Q: The target is a putative 2'-deoxynucleoside 5'-phosphate N-hydrolase 1 from Chromadorea, possibly a single domain: VFILLLGMRIYFCGSIRAGRSDANLYKEIIAKLSGYGEVLTEHIGLDEPWNAPHLCAFASGQGSIDKDKCIFETDMNWLHSSNVVVAECTVPSLGVGFELGVAWKLDLPTLVLYRPADAHVSGLSALIRGAPSKKWHIVDYKGINDLDEYFTSFFTQYAPKK

The starting binder is a nanobody: EVQLVESGGGLVQPGGSLRLSCAASGFTGNVIFMGWFRQAPGQEREFVALIFFTFGSTDYEDSAKGRFTISRDNAKNTVYLQMNSLKPEDTGVYFCAARAPEAGSGALANYWGQGTQVTVSS

Here is the predicted structure of the unmutated complex.
């Protein structure tokens, strides 16, 4: 258990346009994931994700760093440096889709979380659900209490081993 | 310990050129970006240019566009600012800056160099 916390960098994806209830769910997911390692993309759980601290670090009123470039580069840097990816895909998001495409190309272990009962009628995209890889895991779940066993299984499988 | 060491500043006539360098060491994680800020006497530090490390994207303040070019040596943690068509308004202390994870915590933090003087005067 303690060994699972060392060296694990977890990239978490979720829709920044998710409603209030999904924003709270994302905070709970991040809290659970923090038991397995360092969670990257902490801004997803914030009430105002577009104001993430990395954007404000140098913005003292003397010209502005391009917000979109900063978000893209920060998130891609984190994703490229991650050991695993966890994505909540119930609310459709072009950003999450883009991040998952990169994760697949990088061959990162990926856990996709989906709630069919709460989802858009079109369902989870075939490009996500059907991606070929032994490291690509799709989990249909109902609520936060279902996730502990899936996280235990996933992180046990991909924890650093020596 | 993180260190940012600037060099290349000096005195130059209007219309001239200078190339600043910033050598970085001591980072324990991936650098997000490095860049340059400048501070004229009695003024606040202002953004000049930065380069993101993952894909090499750059950003510039408006007056630097077309005159300044930020670049990086892929083999080194060294960032350069090529400054052309210099104006007296470019005079100031140029600080190298970086955003990267802190050792230990991993939280993103900002780092500053000591600065190098650029003076544009006839």
């Amino acid at each position: 258990v303690f060994i699972l916390l060392l060296g694990m960098r977890i990239y978490f994806c979720g829709s920044i346009r998710a409603g209030r209830s999904d924003a709270n769910l994302y905070k709970e997911i991040i809290a659970k994931l923090s038991g397995y390692g360092e969670v990257l993309t902490e801004h997803i759980g914030l009430d105002e994700p577009w104001n993430a601290p990395h954007l404000c670090a140098f913005a003292s009123g003397q010209g502005s760093i391009d917000k979109d470039k900063c978000i893209f580069e920060t998130d891609m840097n984190w994703l490229h440096s991650s050991n695993v990816v966890v994505a909540e895909c119930t609310v459709p998001s072009l950003g999450v889709g883009f991040e998952l495409g990169v994760a697949w190309k990088l061959d990162l272990p990926t856990l996709v979380l989906y709630r069919p009962a709460d989802a858009h009628v079109s369902g989870l995209s075939a490009l996500i659900r059907g991606a070929p890889s032994k490291k690509w895991h799709i989990v249909d779940y109902k609520g936060i209490n279902d996730l502990d066993e899936y996280f235990t299984s996933f992180f046990t499988q991909y924890a650093p081993k020596k | 310990e993180v260190q940012l060491v600037e060099s290349g500043g000096g005195l130059v006539q209007p219309g001239g050129s200078l190339r600043l360098s910033c050598a970085a060491s001591g980072f324990t994680g991936n650098v997000i970006f490095m860049g340059w800020f400048r501070q004229a006497p009695g003024q606040e530090r202002e953004f000049v240019a930065l380069i993101f490390f993952t894909f090499g994207s750059t950003d510039y303040e408006d007056s630097a566009k077309g005159r300044f070019t930020i670049s990086r040596d892929n083999a080194k943690n060294t960032v350069y600012l090529q400054m052309n068509s210099l104006k007296p308004e470019d005079t100031g202390v140029y600080f190298c800056a970086a955003r990267a994870p802190e050792a230990g915590s991993g939280a993103l933090a900002n780092y500053w160099g000591q600065g190098t003087q650029v003076t544009v005067s006839s």

Where do they meet?

A: Mainly along the target helix from Lys69 to Ser81 and the stretch before it. The binder's CDR2 lays Phe52 and Phe55 against that helix, while its Phe33, Phe37 and Trp112 gather around target Phe58. Numbering is sequential along each chain and follows no antibody scheme. All structures and binding effects here are computed, not measured.

Q: Is the interaction with the target likely to be reinforced by Asn30Tyr + Arg99Trp?

A: No, likely undermined, so the starting design remains the incumbent, the best so far. In it, Asn30 of CDR1 grazes target Asn77 and Ser81, and Arg99 of CDR3 rests against target His54. The mutant cannot be placed reliably. Larger rings may crowd the site, but neither mutation can be singled out.

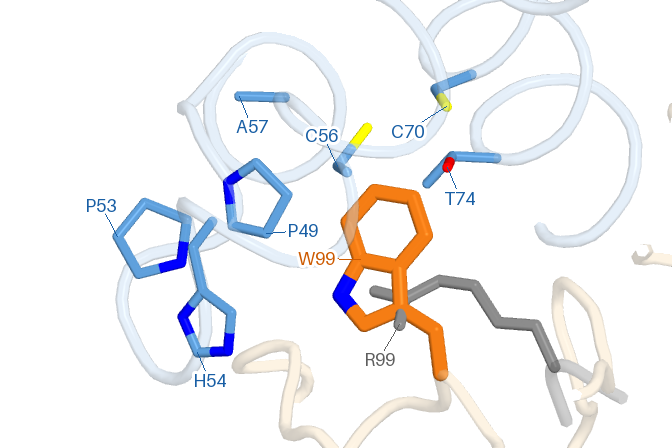
Arg99Trp near target His54 and Cys56, with the old side chain gray, the new one orange and target residues blue. Here and below, any dashes link polar atoms that lie close in one sampled model; the description keeps to bonds found in a majority of the models.

Q: Is Arg99Leu expected to be affinity-enhancing or affinity-reducing?

A: Expected to be neither, and it is set aside. Leucine meets target Leu55 where arginine met His54, and binder Phe47 loses a backbone hydrogen bond to target Gln62. The positive charge appears dispensable.

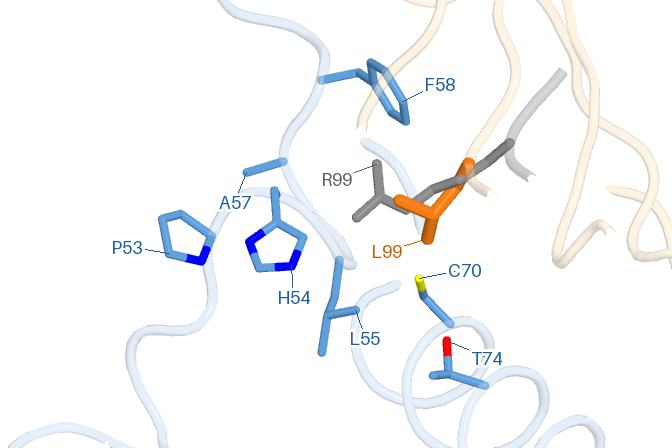
Arg99Leu near target His54, Leu55 and Phe58.

Q: Should I expect Phe52Lys + Ser57Arg to leave binding intact, or change it?

A: Expect a large change for the worse, so the incumbent stays. Binder Phe52 lies across target Lys69, Cys70 and Glu73, with binder Ser57 just brushing that patch. The mutant has no dependable pose. Losing a flat ring and adding positive charges near target Lys69 could both contribute.

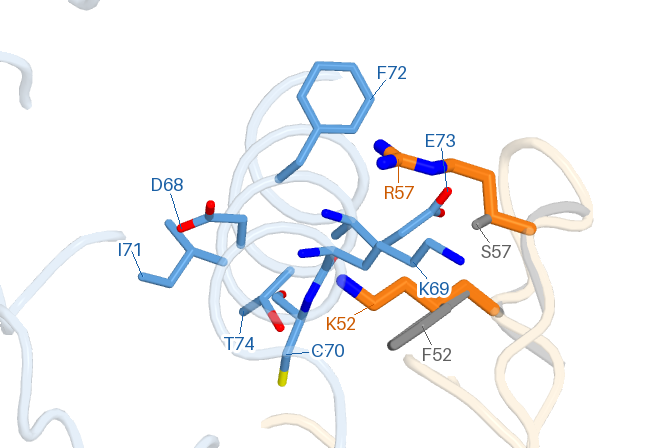
Phe52Lys + Ser57Arg overlaid on the earlier design's pose, beside target Lys69, Cys70 and Glu73.

Q: After Pro101Asn, does binding go down?

A: No, it is predicted to go up, and this mutant becomes the incumbent. The CDR3 proline has no lasting target contact, whereas asparagine hydrogen-bonds to target Asn77. Binder Arg99 and Trp112 gain packing against target Phe58 and Ala59 respectively, though some other contacts lapse. The new amide may help, as may a freer loop backbone.

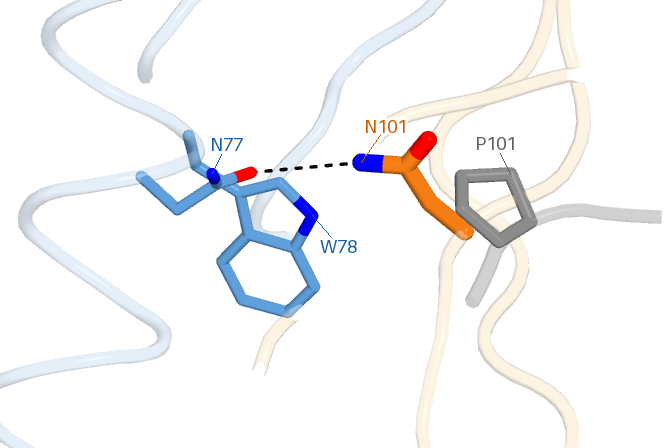
Pro101Asn beside target Asn77 and Trp78.

Q: Is binding better after Phe52Glu, or not?

A: It is predicted to be far worse, and the mutation is dropped. No convincing pose replaces the ring's packing against target Lys69, Cys70 and Glu73. This mutation isolates position 52: a carboxylate probably covers the patch poorly and may repel target Glu73.

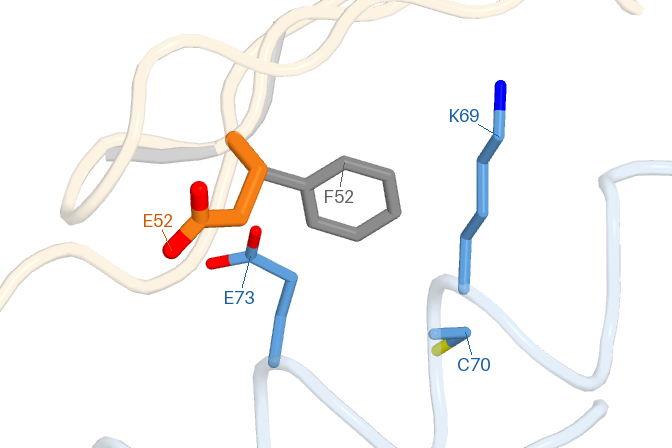
Phe52Glu overlaid on the earlier design's pose, beside target Lys69, Cys70 and Glu73.

Q: Is Ser57Ile likely to reinforce the interaction?

A: No, it likely undermines it, so serine stays. In the incumbent, Ser57 hydrogen-bonds to target Glu73. Isoleucine's branched side chain cannot make that bond and needs more room, which is a plausible explanation, although the mutant's placement is uncertain.

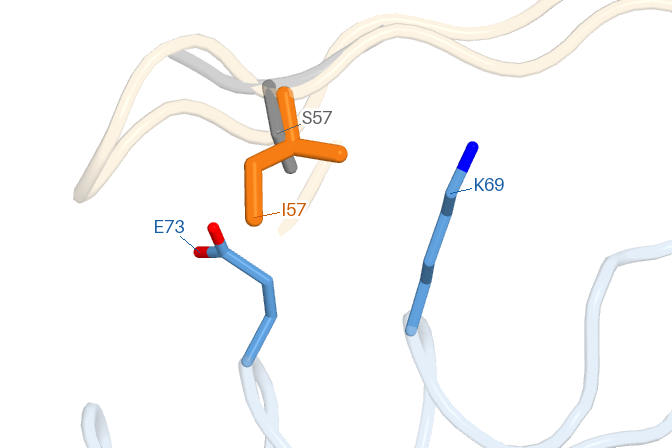
Ser57Ile beside target Lys69 and Glu73.

Q: Is Ser105Arg expected to enhance affinity or reduce it?

A: Expected to do neither, and it is not kept. This CDR3 serine skims target Glu38 and Leu40, and arginine only skims Glu38. Opposite charges lie near each other without forming a steady salt bridge.

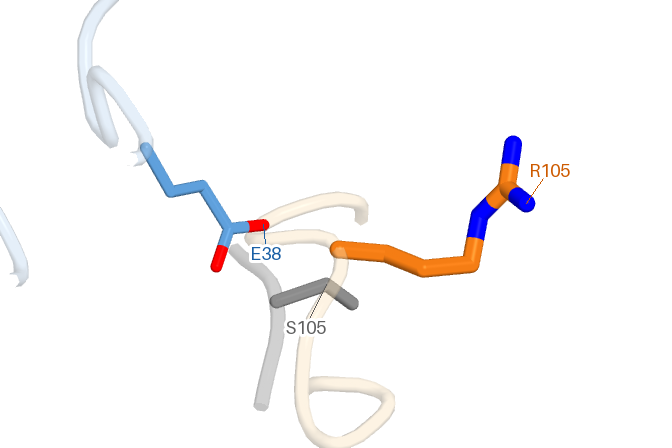
Ser105Arg near target Glu38.

Q: Should I expect Phe52Tyr to leave binding intact, or change it?

A: Expect a change for the better, giving a new incumbent. Tyrosine keeps the ring against target Lys69, Cys70 and Glu73. In CDR1, Asn30 gains a hydrogen bond to target Ser81, the Val31 backbone bonds to target Asn77, and Ile32 meets target Thr74, while CDR3's Asn101 loses its bond to target Asn77. The benefit may come from a reseating of the loops, since the added hydroxyl shows no bond of its own here.

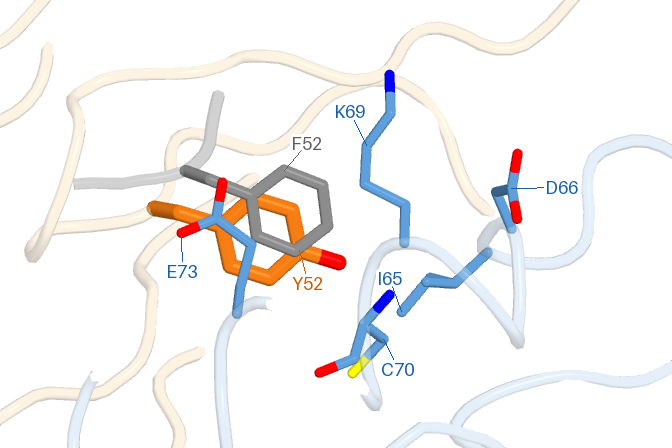
Phe52Tyr beside target Lys69, Cys70 and Glu73.

Q: After Phe55Tyr + Leu108Phe, does binding go down?

A: No, it stays level in the prediction, so neither is kept. Binder Tyr55 retains the contacts with target Phe72, Met76 and His80, adding packing and a backbone hydrogen bond to Glu73. Binder Phe108 keeps leucine's partner, target Trp78, and also reaches Leu55 and Thr74. Losses elsewhere, including binder Glu44's bond to target Ser60, may offset these gains.

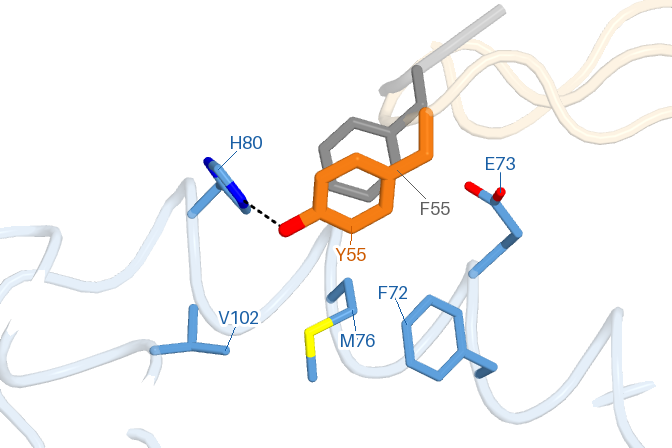
Phe55Tyr beside target Phe72, Glu73, Met76 and His80.

Q: Is binding better after Ile32Leu + Ala98Ile, or not?

A: Not better; it is predicted to be unchanged, and the incumbent stands. Binder Leu32 contacts target Thr74 and Asn77 as isoleucine does, and adds Glu73. Binder position 98 goes from brushing target Phe58 to no steady contact, so its extra bulk seems to offer the interface nothing.

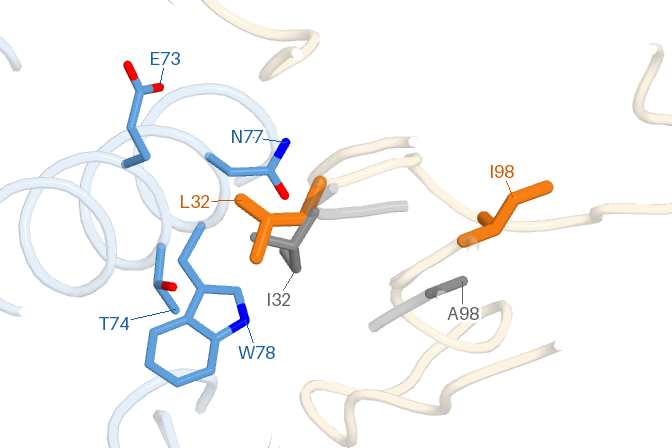
Ile32Leu + Ala98Ile with target Glu73, Thr74, Asn77 and Trp78.

Q: Is the interaction likely to be reinforced by Phe33Tyr?

A: No, likely left as is, and phenylalanine stays. Binder Phe33 sits against target Phe58 and Ile65, whereas tyrosine only grazes Phe58. The contacts do not explain why thinner packing costs so little.

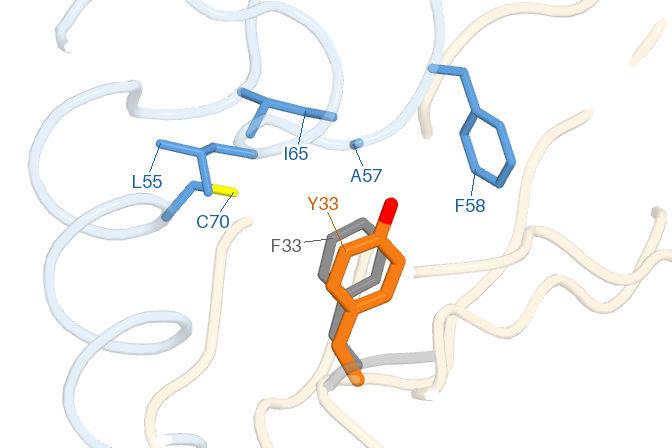
Phe33Tyr near target Phe58, Ile65 and Cys70.

Q: Is Asn30Pro + Met34Ile expected to be affinity-enhancing or affinity-reducing?

A: Expected to be enhancing, and both join the incumbent. Proline gives up asparagine's hydrogen bonds to target Asn77 and Ser81, touching them and target Arg9 only lightly. Neither residue at binder position 34 has a steady target contact. In CDR3, Asn101 regains its bond to target Asn77 and the Gly104 backbone bonds to target Glu38. An indirect effect on loop shape is plausible, but the credit cannot be divided.

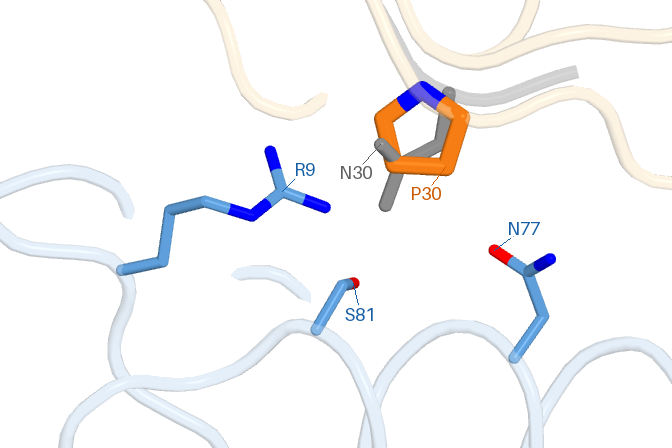
Asn30Pro near target Arg9, Asn77 and Ser81.

Q: Should I expect Tyr52Asn + Phe55Tyr to leave binding intact, or change it?

A: Expect it to become far worse, so both are discarded. The incumbent's Tyr52 covers target Lys69, Cys70 and Glu73, and its Phe55 covers target Phe72, Met76 and His80. The mutant finds no reliable pose. Since Phe55Tyr is tolerated in another pairing, losing the ring at 52 is the likelier cause.

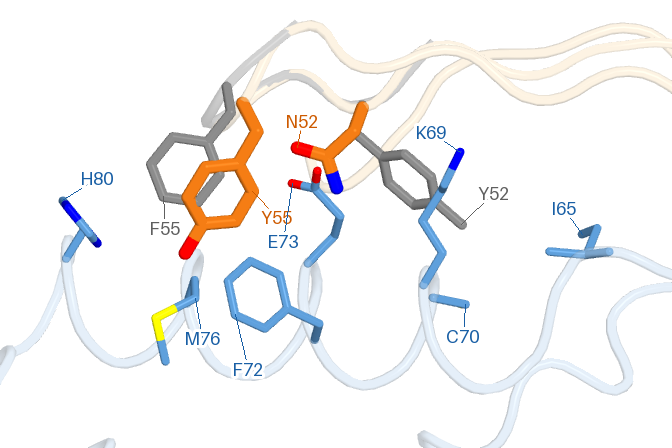
Tyr52Asn + Phe55Tyr overlaid on the earlier design's pose, beside target Cys70, Glu73, Met76 and His80.

Q: After Arg99Leu + Glu102Pro, does binding go down?

A: No, predicted binding goes up instead, and the pair is carried forward. Leucine keeps arginine's packing against target Phe58 but not its bond to the target Pro53 backbone. Proline lightly touches target Glu38, where glutamate has no steady contact. Binder Pro30 gains packing with target Arg9, and binder Phe33 with target Ile65 and Cys70, while some hydrogen bonds disappear. Proline may stiffen CDR3 or relieve repulsion from target Glu38. Arg99Leu alone is neutral in the starting design, but that different background cannot settle which mutation helps here.

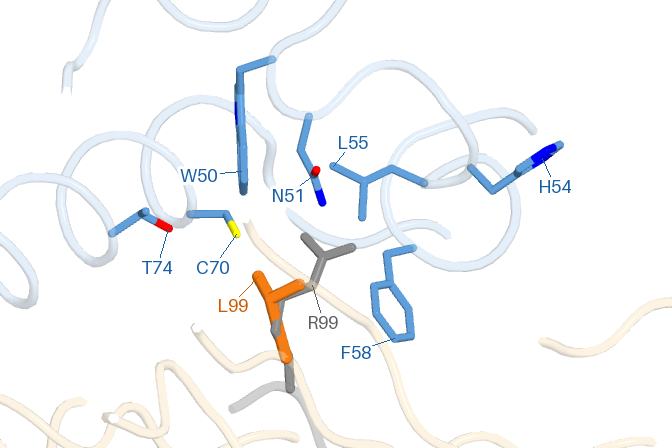
Arg99Leu among target His54, Leu55 and Phe58.

Q: Is binding better after Phe55His, or not?

A: No, it is computed to be worse, and the incumbent holds. Histidine keeps the contact with target Met76 and hydrogen-bonds to Glu73, but loses target His80. Binder Asn101 also stops packing against target Trp78. The patch seems to prefer a larger, less polar ring to an extra hydrogen bond.

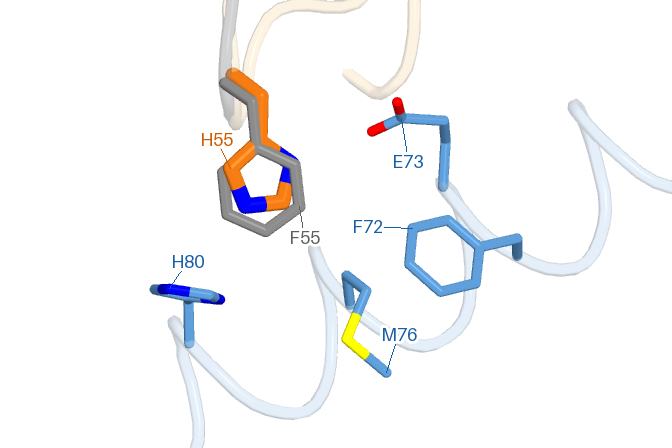
Phe55His beside target Glu73, Met76 and His80.

Q: Is Thr54Asp + Leu108Gly likely to reinforce the interaction?

A: No, the pair likely undermines it and is not kept. Aspartate preserves threonine's hydrogen bond to target Asn77 but loses its packing against His80. Glycine gives up leucine's contacts with target Thr74 and Trp78 and merely grazes His54. Both remove nonpolar surface, so either could be responsible.

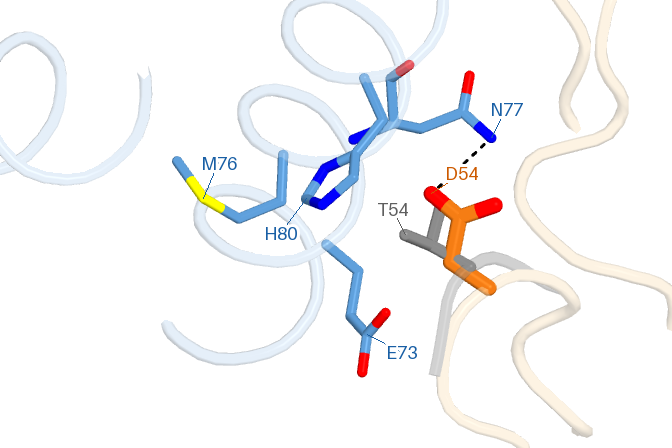
Thr54Asp beside target Asn77 and His80.

Q: Is Tyr52Asp + Gly106Tyr expected to enhance affinity or reduce it?

A: Expected to reduce it sharply, leaving the incumbent in place. There, Tyr52 lies against target Cys70 and Glu73 and hydrogen-bonds to the Cys70 backbone, while the binder's Gly106 backbone bonds to target Glu38. The mutant has no trustworthy pose. An acid at 52 echoes Phe52Glu, though bulk at 106 could also distort CDR3.

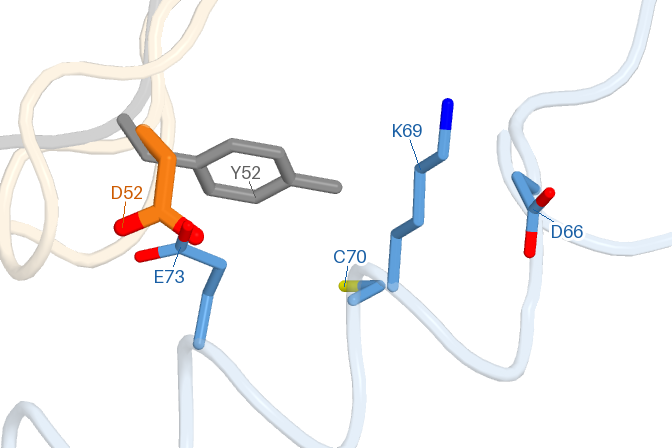
Tyr52Asp overlaid on the earlier design's pose, beside target Lys69, Cys70 and Glu73.

Q: Which design comes out best overall?

A: The one carrying Asn30Pro + Met34Ile + Phe52Tyr + Arg99Leu + Pro101Asn + Glu102Pro. It is predicted to bind far better than the start, with a confidently modelled interface.

Its sequence is: EVQLVESGGGLVQPGGSLRLSCAASGFTGPVIFIGWFRQAPGQEREFVALIYFTFGSTDYEDSAKGRFTISRDNAKNTVYLQMNSLKPEDTGVYFCAALANPAGSGALANYWGQGTQVTVSS

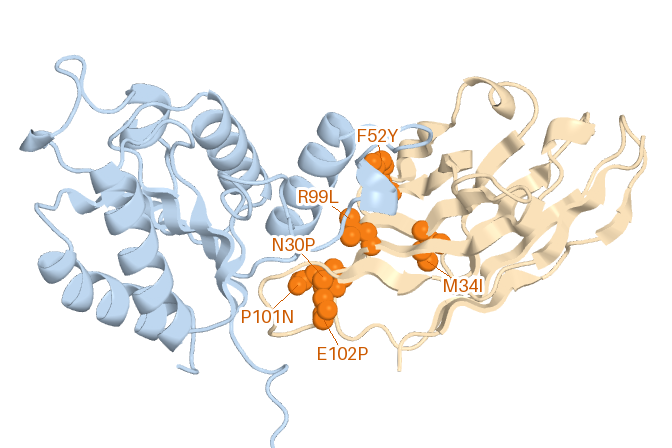
The whole final complex, with the target pale blue, the binder pale orange and side chains that differ from the start as orange spheres.

Q: What does this target want from a binder?

A: Above all, the predictions favor an aromatic ring at binder position 52, preferably tyrosine, against target Cys70 and Glu73. Nearby, they favor a large ring at 55 over target Met76 and His80, and a small hydrogen-bond donor at 57 for target Glu73. Binder Thr54 and the Val31 backbone bond to target Asn77.

A nonpolar cluster of binder Phe33, Phe37, Ala97, Leu99 and Trp112 holds target Phe58, and binder Leu108 covers target Thr74 and Trp78. CDR3 adds a polar edge: Asn101 bonds to target Arg9 and Glu38, and the backbone from Gly104 to Gly106 also engages that glutamate. The prolines at binder positions 30 and 102 are favored only as members of pairs.

The predictions argue against charged or small polar residues at 52, isoleucine at 57, histidine at 55, and stripping nonpolar surface from 54 and 108 together. Extra contacts alone do not guarantee better predicted binding.